# Editing a minibinder against DinB

A loop phenylalanine stands out at this site, with side chains from the binder's second and third helices gathered around it. It belongs to the target, damage-inducible protein DinB from a Candidatus Heimdallarchaeota archaeon.

Target sequence: MLANFLKSAINRHFEETKLIIDQLTDDLFEKKASEETRKTADIILHMIRSYEFYSRGLSEGEWIPAPYSLDKYNNSRKIKSLYIEVVKITNKYLENITDESLLEEVKGFNRTATKGEILLELLEHGLHHRGQLSVYYRLSKKKPAEIKYII

Starting binder, 74 residues: MRLSIETMKELVYEAVEELVGKGKSPKEIAKEAVKEVLEKGYTKKDDYDEFQLYGLLYLAGKKAAKLQEALKAQ

Folding the sequences together gives this model.
Amino acid sequence: MLANFLKSAINRHFEETKLIIDQLTDDLFEKKASEETRKTADIILHMIRSYEFYSRGLSEGEWIPAPYSLDKYNNSRKIKSLYIEVVKITNKYLENITDESLLEEVKGFNRTATKGEILLELLEHGLHHRGQLSVYYRLSKKKPAEIKYII
Amino acid sequence: MRLSIETMKELVYEAVEELVGKGKSPKEIAKEAVKEVLEKGYTKKDDYDEFQLYGLLYLAGKKAAKLQEALKAQ
Repeated sequence: MLANFLKSAINRHFEETKLIIDQLTDDLFEKKASEETRKTADIILHMIRSYEFYSRGLSEGEWIPAPYSLDKYNNSRKIKSLYIEVVKITNKYLENITDESLLEEVKGFNRTATKGEILLELLEHGLHHRGQLSVYYRLSKKKPAEIKYII
Repeated sequence: MRLSIETMKELVYEAVEELVGKGKSPKEIAKEAVKEVLEKGYTKKDDYDEFQLYGLLYLAGKKAAKLQEALKAQ
């Protein structure tokens, strides 16, 4: 079942990423790789917003912006708690995704895509920014948590 | 000062209300409404990520379609 395969991959991503999120400290919260890059905390909030945005849109057809901002989630403890809560919200939305729904088309402002493509994009986007986050940690002299690949 | 996404939604809805019923599609109205609010200078496009900006466009288009359907109802 393709839907279950993708959900399993996404949840493995969530568990691996939690190890790195759990390393966030208030010192790291404010760090940037350079003056022209995002704060570490901003990268994490961007990832968190994306999980809910994609999953709600896929499940309910509602492409509603997530309300999570640095002014409300202004320390490492709040962001870690938010991550846990949004993973739960995301999984609740994904319960409604089936193999049949993956073939449905979504017409966006710029292009049309299948729900399958969009579900895969949730994972791709999360992996992209997790890689970015790992680089930010190393530049701040923090060793990112080891991720145990299946092979 | 950065405006909350909720405040942005309210301002965008006001702009949508002024644009409906003038021969524009809901997508055209959504793009114009978001552009008009950003051009007022209360906040910058870079204050939001792409999911937030897409979400504003989505909500604006949905509002525009609903209002134009209501104008056509008999």

All structures and outcomes here are model predictions, untested by experiment.

That phenylalanine is target F109. Nearby, the binder's third helix lies across a helical surface bearing target H46, R49 and F53, and along the loop from target G61 to P65. Each candidate is made from the incumbent, the best design so far, and its edits carry forward only if it takes the incumbent's place.

## The third helix and its neighbours

Candidate 1 is E6→Q + Q52→R + Y58→W. Binder E6 grazes target P67, and binder Q52 rests on target R49. Binder Y58 lies against target E62 and W63, hydrogen bonding to E62 and the G61 backbone. Predicted binding is diminished in this mutant.

Binder R52 gains a hydrogen bond to the target A66 backbone but puts a positive charge beside target R49. Binder W58 reaches target I64 without the tyrosine's hydrogen bonds, and binder K62 loses its salt bridge to target E62. Charge repulsion is a plausible cause, though no edit is isolated.

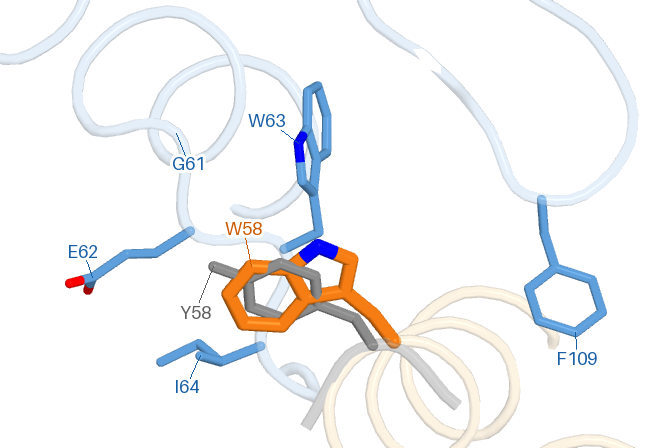
Y58→W, with the old side chain in gray, the new one in orange, and target G61, E62, W63, I64 and F109 in blue. These views use one predicted model apiece and draw its polar contacts as dashes; the description keeps to bonds found in a majority of the models.

Candidate 2 is F51→Y + L57→M + Y58→F. Binder F51 sits among target H46, S50, F53, Y54 and H125, binder L57 touches target F109, and binder Y58 bonds to target G61 and E62. Relative to the incumbent, this candidate probably binds about the same.

Binder Y51 adds hydrogen bonds to target Y54 and H125, while F58 gives up the loop bonds and M57 stays on target F109. Gains and losses may cancel, or each may be small.

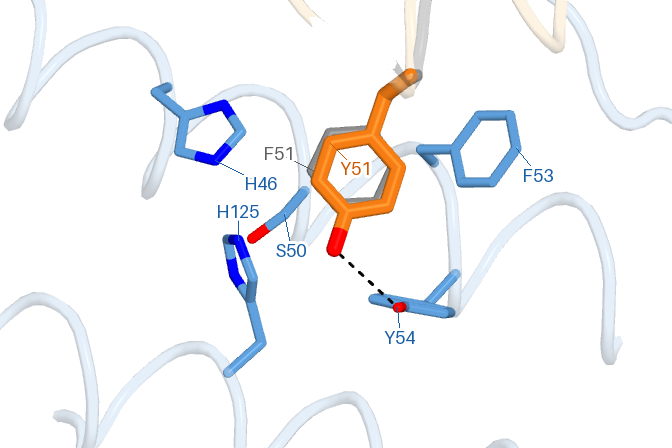
F51→Y among target H46, S50, F53, Y54 and H125.

Candidate 3 is E6→L + A30→K + Q52→I. The original residues brush target P67, touch target F109 and lean on target R49, respectively. The modelled interface is likely worse than the incumbent's.

Binder I52 still meets target R49, but L6 and K30 find no steady partner, and binder K27 and K31 also leave target F109. A long, charged lysine may fit poorly where alanine allows close packing around the ring.

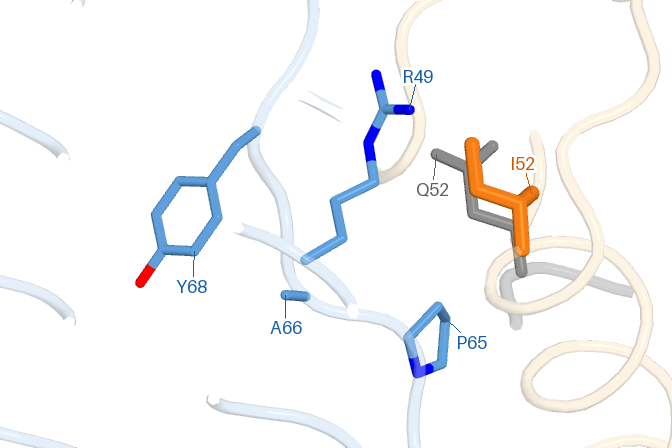
Q52→I with target R49, P65, A66 and Y68.

Candidate 4 is Q52→E alone, changing the neutral amide that rests on target R49. The variant's predicted affinity increases, and it becomes the incumbent.

Binder E52 keeps the packing and adds a salt bridge to target R49. Glutamate has nearly the shape of glutamine, so the gain probably comes from supplying an opposite charge without disturbing the fit.

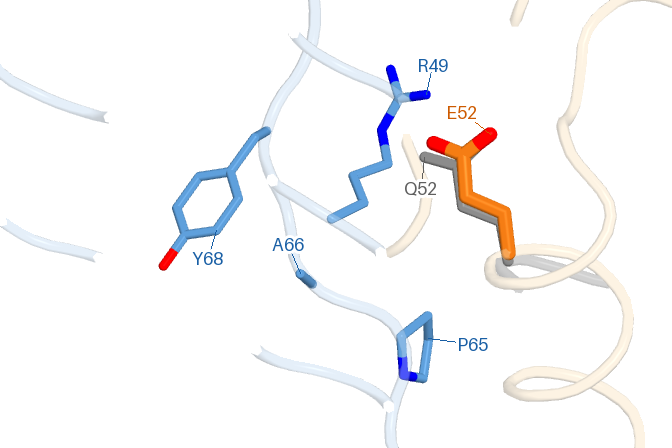
Q52→E with target R49, P65, A66 and Y68.

Candidate 5 is Y54→E, replacing a binder ring that touches target F53, W63 and F109. The edit leaves predicted binding about where it is, and is not kept.

Binder E54 retains only the contact with target F53. The lost packing may be worth little, or may be offset by something the contacts do not show.

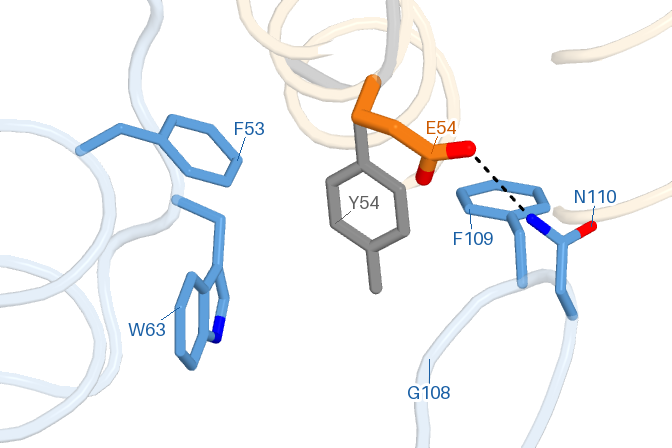
Y54→E with target F53, W63, G108, F109 and N110.

Candidate 6 is L56→W, at a binder leucine that only skims target P65. With this edit, the binder is expected to bind less strongly.

Binder W56 now packs against target P65, and new contacts appear elsewhere, including binder I5 with target P67. These gains do not explain the decline, and they show that added contact need not improve a design.

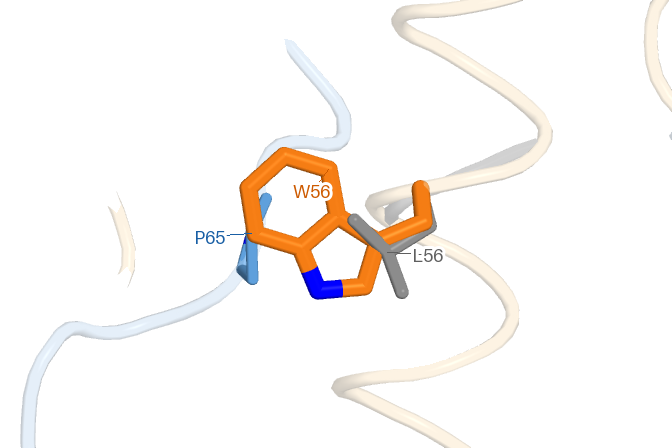
L56→W beside target P65.

Candidate 7 is Q68→E, far along the binder's third helix, where the glutamine has no lasting target contact. Predicted binding is preserved, and the incumbent stays.

Binder E68 has no partner either, suggesting that extra negative charge does little away from the target.

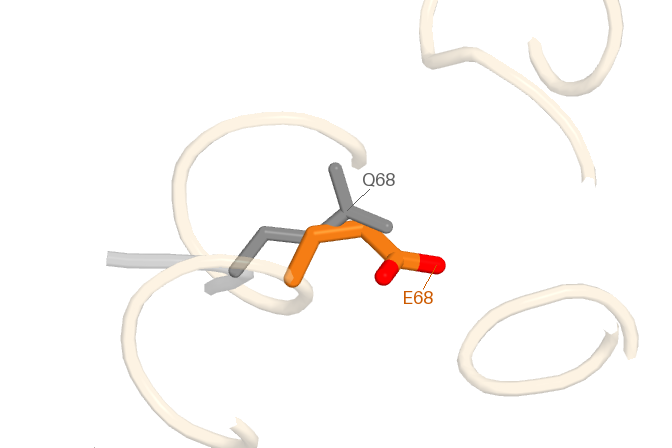
Q68→E, with no target residue near enough to draw.

Candidate 8 is E52→D + Y54→N + Y58→M. Binder E52 pairs with target R49, while the two tyrosines together cover target F53, E62, W63 and F109. Relative to the incumbent, it probably binds far worse.

The binder can no longer be placed reliably, so new contacts cannot be read. Shortening the acid while removing both rings may weaken too many supports at once.

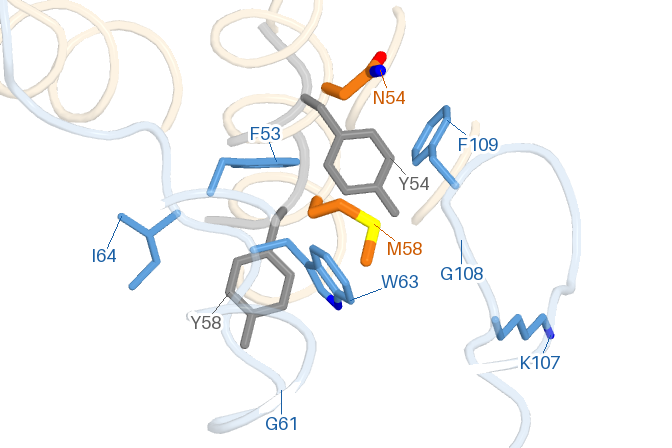
Y58→M and Y54→N with target F53, G61, W63, I64 and F109.

## The binder's loops and first helix

Candidate 9 is T43→D + K45→P + E52→Q. Binder loop residues T43 and K45 have no steady hold on the target, and binder E52 bridges to target R49. The computed interface is likely worse than the incumbent's.

Binder Q52 makes a hydrogen bond in place of the salt bridge, and D43 and P45 remain unengaged. Binder D47 gains a bridge to target R49, but binder I5 leaves target P65 and binder Y54 leaves target W63. Undoing candidate 4 probably contributes, although the loop edits may also matter.

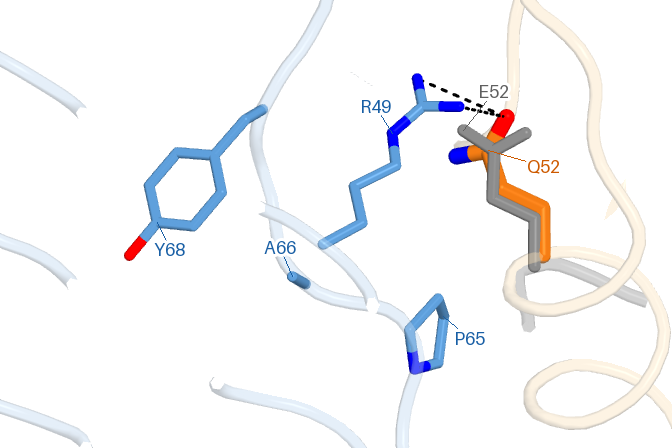
E52→Q with target R49, P65, A66 and Y68.

Candidate 10 is R2→D + I5→L + E6→M. Binder R2 sits near the like charge of target R49, binder I5 rests on target P65, and binder E6 grazes target P67. The variant's predicted affinity falls sharply.

No dependable bound arrangement emerges, even though an acid near target R49 looks sensible. Altered packing along the first helix could be responsible, but the edits cannot be separated.

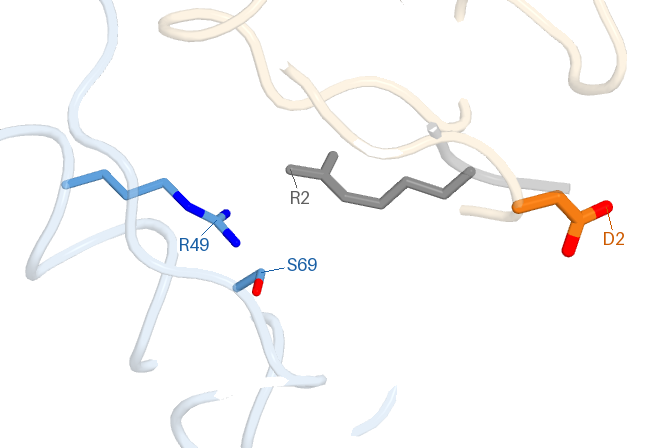
R2→D with target R49 and S69.

## Around target W63, P65 and F109

Candidate 11 is K9→I + T43→Q + Y58→W. Binder K9 and T43 lack steady target contacts, while binder Y58 hydrogen bonds to target G61 and E62. Together the edits hardly move predicted binding, and the incumbent stays.

Binder W58 loses those bonds and lies against target E62, W63 and I64. Binder I9 brushes target P65, binder I5 reaches target P67, and binder E6 bridges to target K72. These additions may balance the loss. Tryptophan at binder position 58 appears tolerable, which casts more suspicion on the other edits in candidate 1.

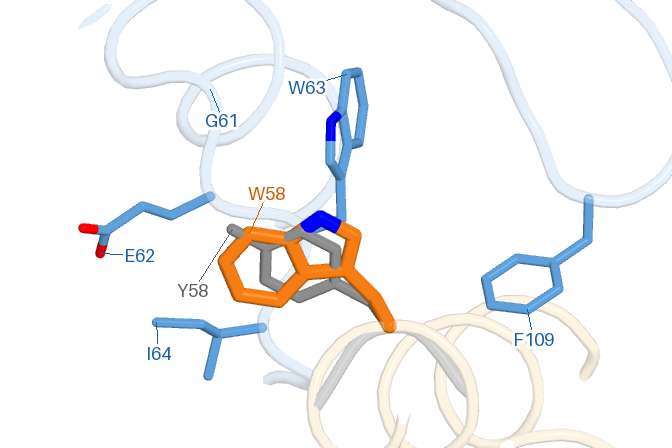
Y58→W with target G61, E62, W63, I64 and F109.

Candidate 12 is A30→I + Y54→M + L59→P. Binder A30 touches target F109, binder Y54 spans target F53, W63 and F109, and binder L59 meets target P65. So edited, the binder is expected to bind much less strongly.

Its position on the target becomes uncertain. Proline lacks the backbone hydrogen bond donor that a helix needs and may distort the third helix, while isoleucine may crowd target F109.

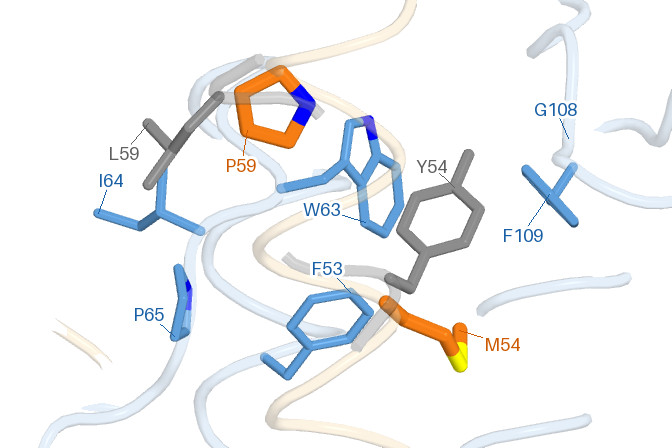
Y54→M and L59→P with target F53, W63, I64, P65 and F109.

Candidate 13 is Y54→R + G55→V + L57→T. Binder Y54 and L57 both touch target F109, and binder G55 lies just within reach of target F53, W63 and P65. Predicted binding is greatly diminished in this mutant.

There is no trustworthy complex to inspect. Glycine may let the helix approach more closely than a branched valine can, though the other edits also remove hydrophobic surface.

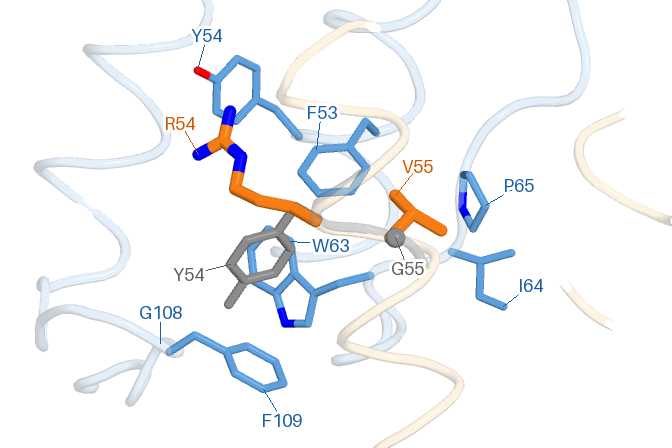
G55→V and Y54→R, overlaid on the earlier design's pose, with target F53, W63, P65 and F109.

## The third helix and the loop leading into it

Candidate 14 is D46→S, at a binder loop residue with no persistent target contact. Relative to the incumbent, it probably binds the same, and it is not carried forward.

Binder S46 also stays clear of the target, which likely explains the indifference.

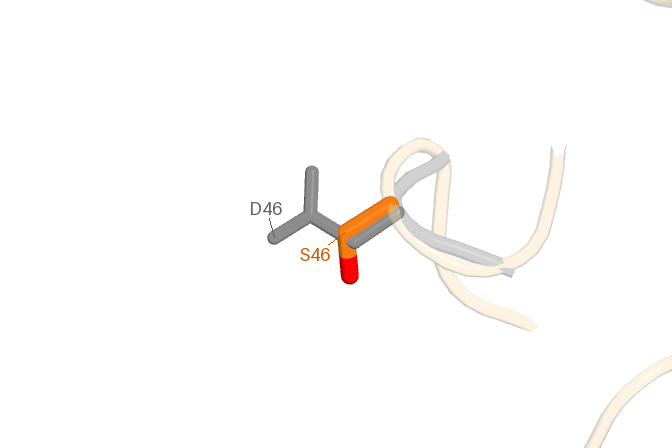
D46→S, with no target residue close enough to show.

Candidate 15 is G23→S + G55→E + K62→D. Binder G23 has no steady partner, binder G55 skims target F53, W63 and P65, and binder K62 bridges to target E62. The modelled interface is likely far worse than the incumbent's.

The binder finds no convincing placement. Binder E55 would plausibly push a charge into a tight, nonpolar space, and binder D62 could repel target E62.

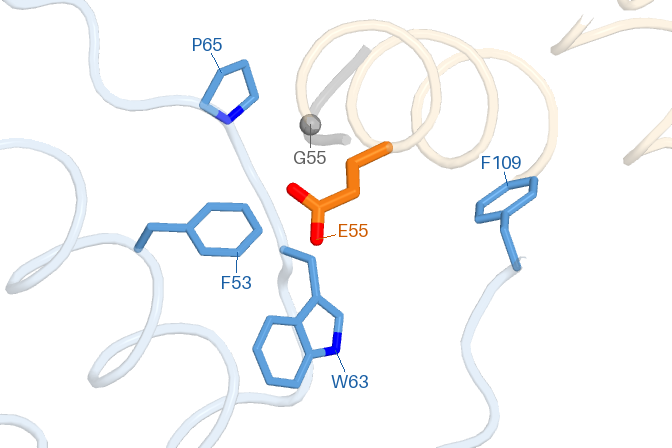
G55→E, overlaid on the earlier design's pose, with target F53, W63, P65 and F109.

Candidate 16 is K27→S + F51→Y + E52→Y. Binder K27 touches target F109 and bonds to the target G108 backbone, binder F51 sits by target H46 and H125, and binder E52 pairs with target R49. The variant's predicted affinity drops steeply.

The bound geometry is too uncertain to describe. Since F51→Y is tolerated in candidate 2, losing the acid or the long lysine is the likelier cause.

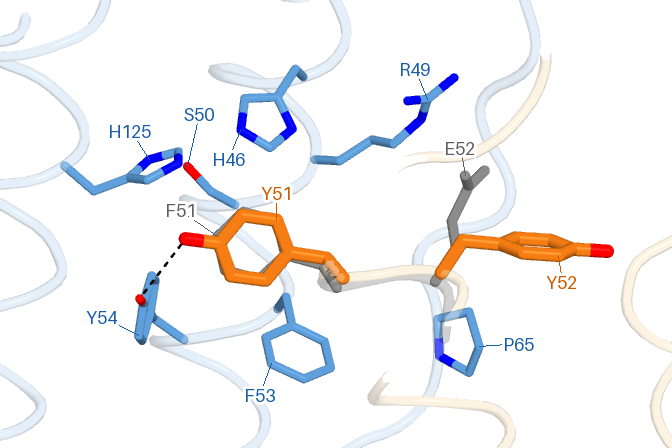
F51→Y and E52→Y with target H46, R49, F53, Y54 and H125.

Candidate 17 is E50→M + E52→D + G55→E. Binder E50 grazes target H46 and H125, binder E52 bridges to target R49, and binder G55 faces target F53, W63 and P65. The combination severely impairs predicted binding.

Again no reliable arrangement forms. Crowding at binder position 55 would fit candidates 13 and 15, and too short an acid at 52 would fit candidate 8, but neither is tested alone.

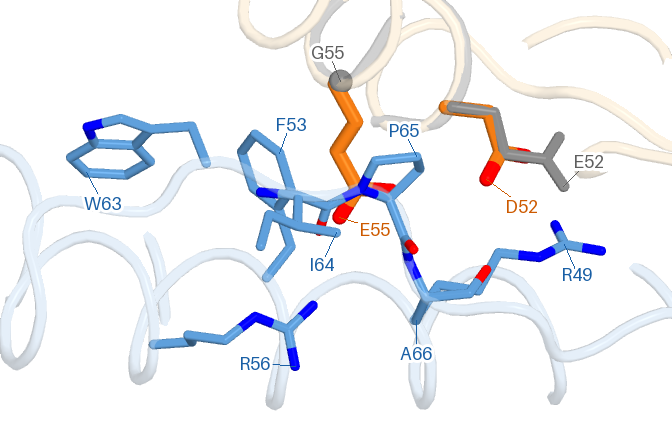
E52→D and G55→E, overlaid on the earlier design's pose, with target R49, F53, W63 and P65.

Candidate 18 is K9→I + Y54→E + Y58→W. Binder K9 has no steady contact, binder Y54 touches target F53, W63 and F109, and binder Y58 bonds to target G61 and E62. With these edits, the binder is expected to bind more strongly, and it becomes the incumbent.

Binder I9 brushes target P65, binder E54 rests on target F53, and binder W58 lies against target E62 and W63. Binder I5 gains target P67, while binder K62 loses its salt bridge. These edits bring no gain in candidates 5 and 11, so the benefit seems to depend on the combination. Perhaps a smaller residue at 54 helps the tryptophan settle one turn away, but the contacts do not establish this.

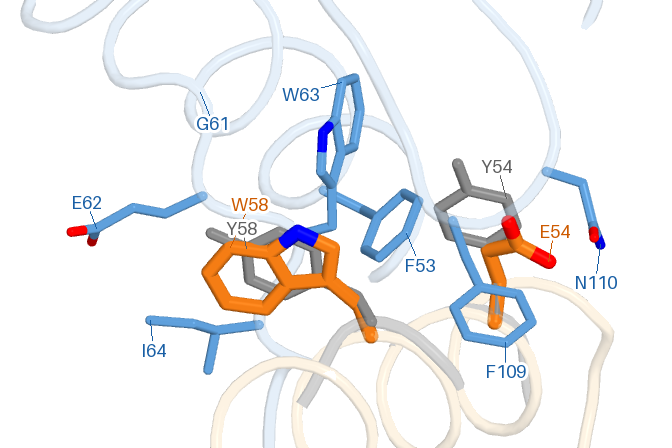
Y58→W and Y54→E with target F53, E62, W63, I64 and F109.

## The whole interface

The best design overall is candidate 18: MRLSIETMIELVYEAVEELVGKGKSPKEIAKEAVKEVLEKGYTKKDDYDEFELEGLLWLAGKKAAKLQEALKAQ

It carries K9→I + Q52→E + Y54→E + Y58→W. Its predicted binding is far better than that of the starting design, with moderate confidence in the modelled interface.

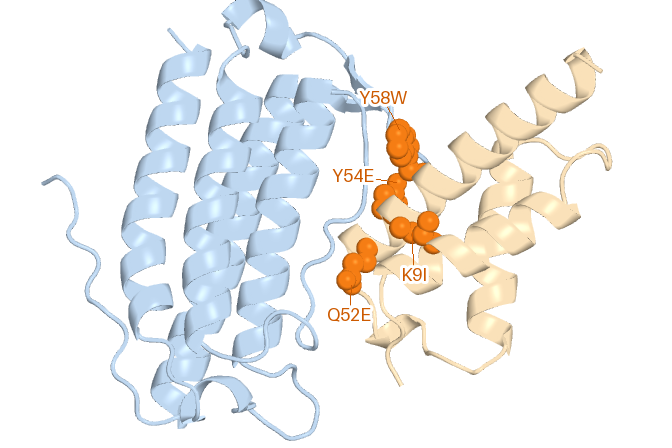
The final complex, with the target in pale blue, the binder in pale orange and side chains changed from the start as orange spheres.

The predictions most clearly favor glutamate at binder position 52, joining binder D49 in pairing with target R49. Beside it, binder position 51 holds an aromatic ring among target H46, F53, Y54 and H125, with phenylalanine retained and tyrosine apparently tolerated. Against target F53, E62 and W63, they favor binder E54 and W58 together, accompanied by I9.

The favored design also keeps hydrophobic binder I5 and L59 on target P65, and an acid at binder position 6 near target K72. Target F109 is surrounded by the binder's small A30 and the longer side chains of K27, K31 and L57. Binder position 55 appears best left as glycine.

The predictions argue against tryptophan at binder position 56. Less certainly, because these edits come in groups, they also argue against a new positive charge beside target R49, larger residues at binder positions 30 and 55, and proline within the third helix. Single edits away from the interface, at binder positions 46 and 68, offer no predicted gain.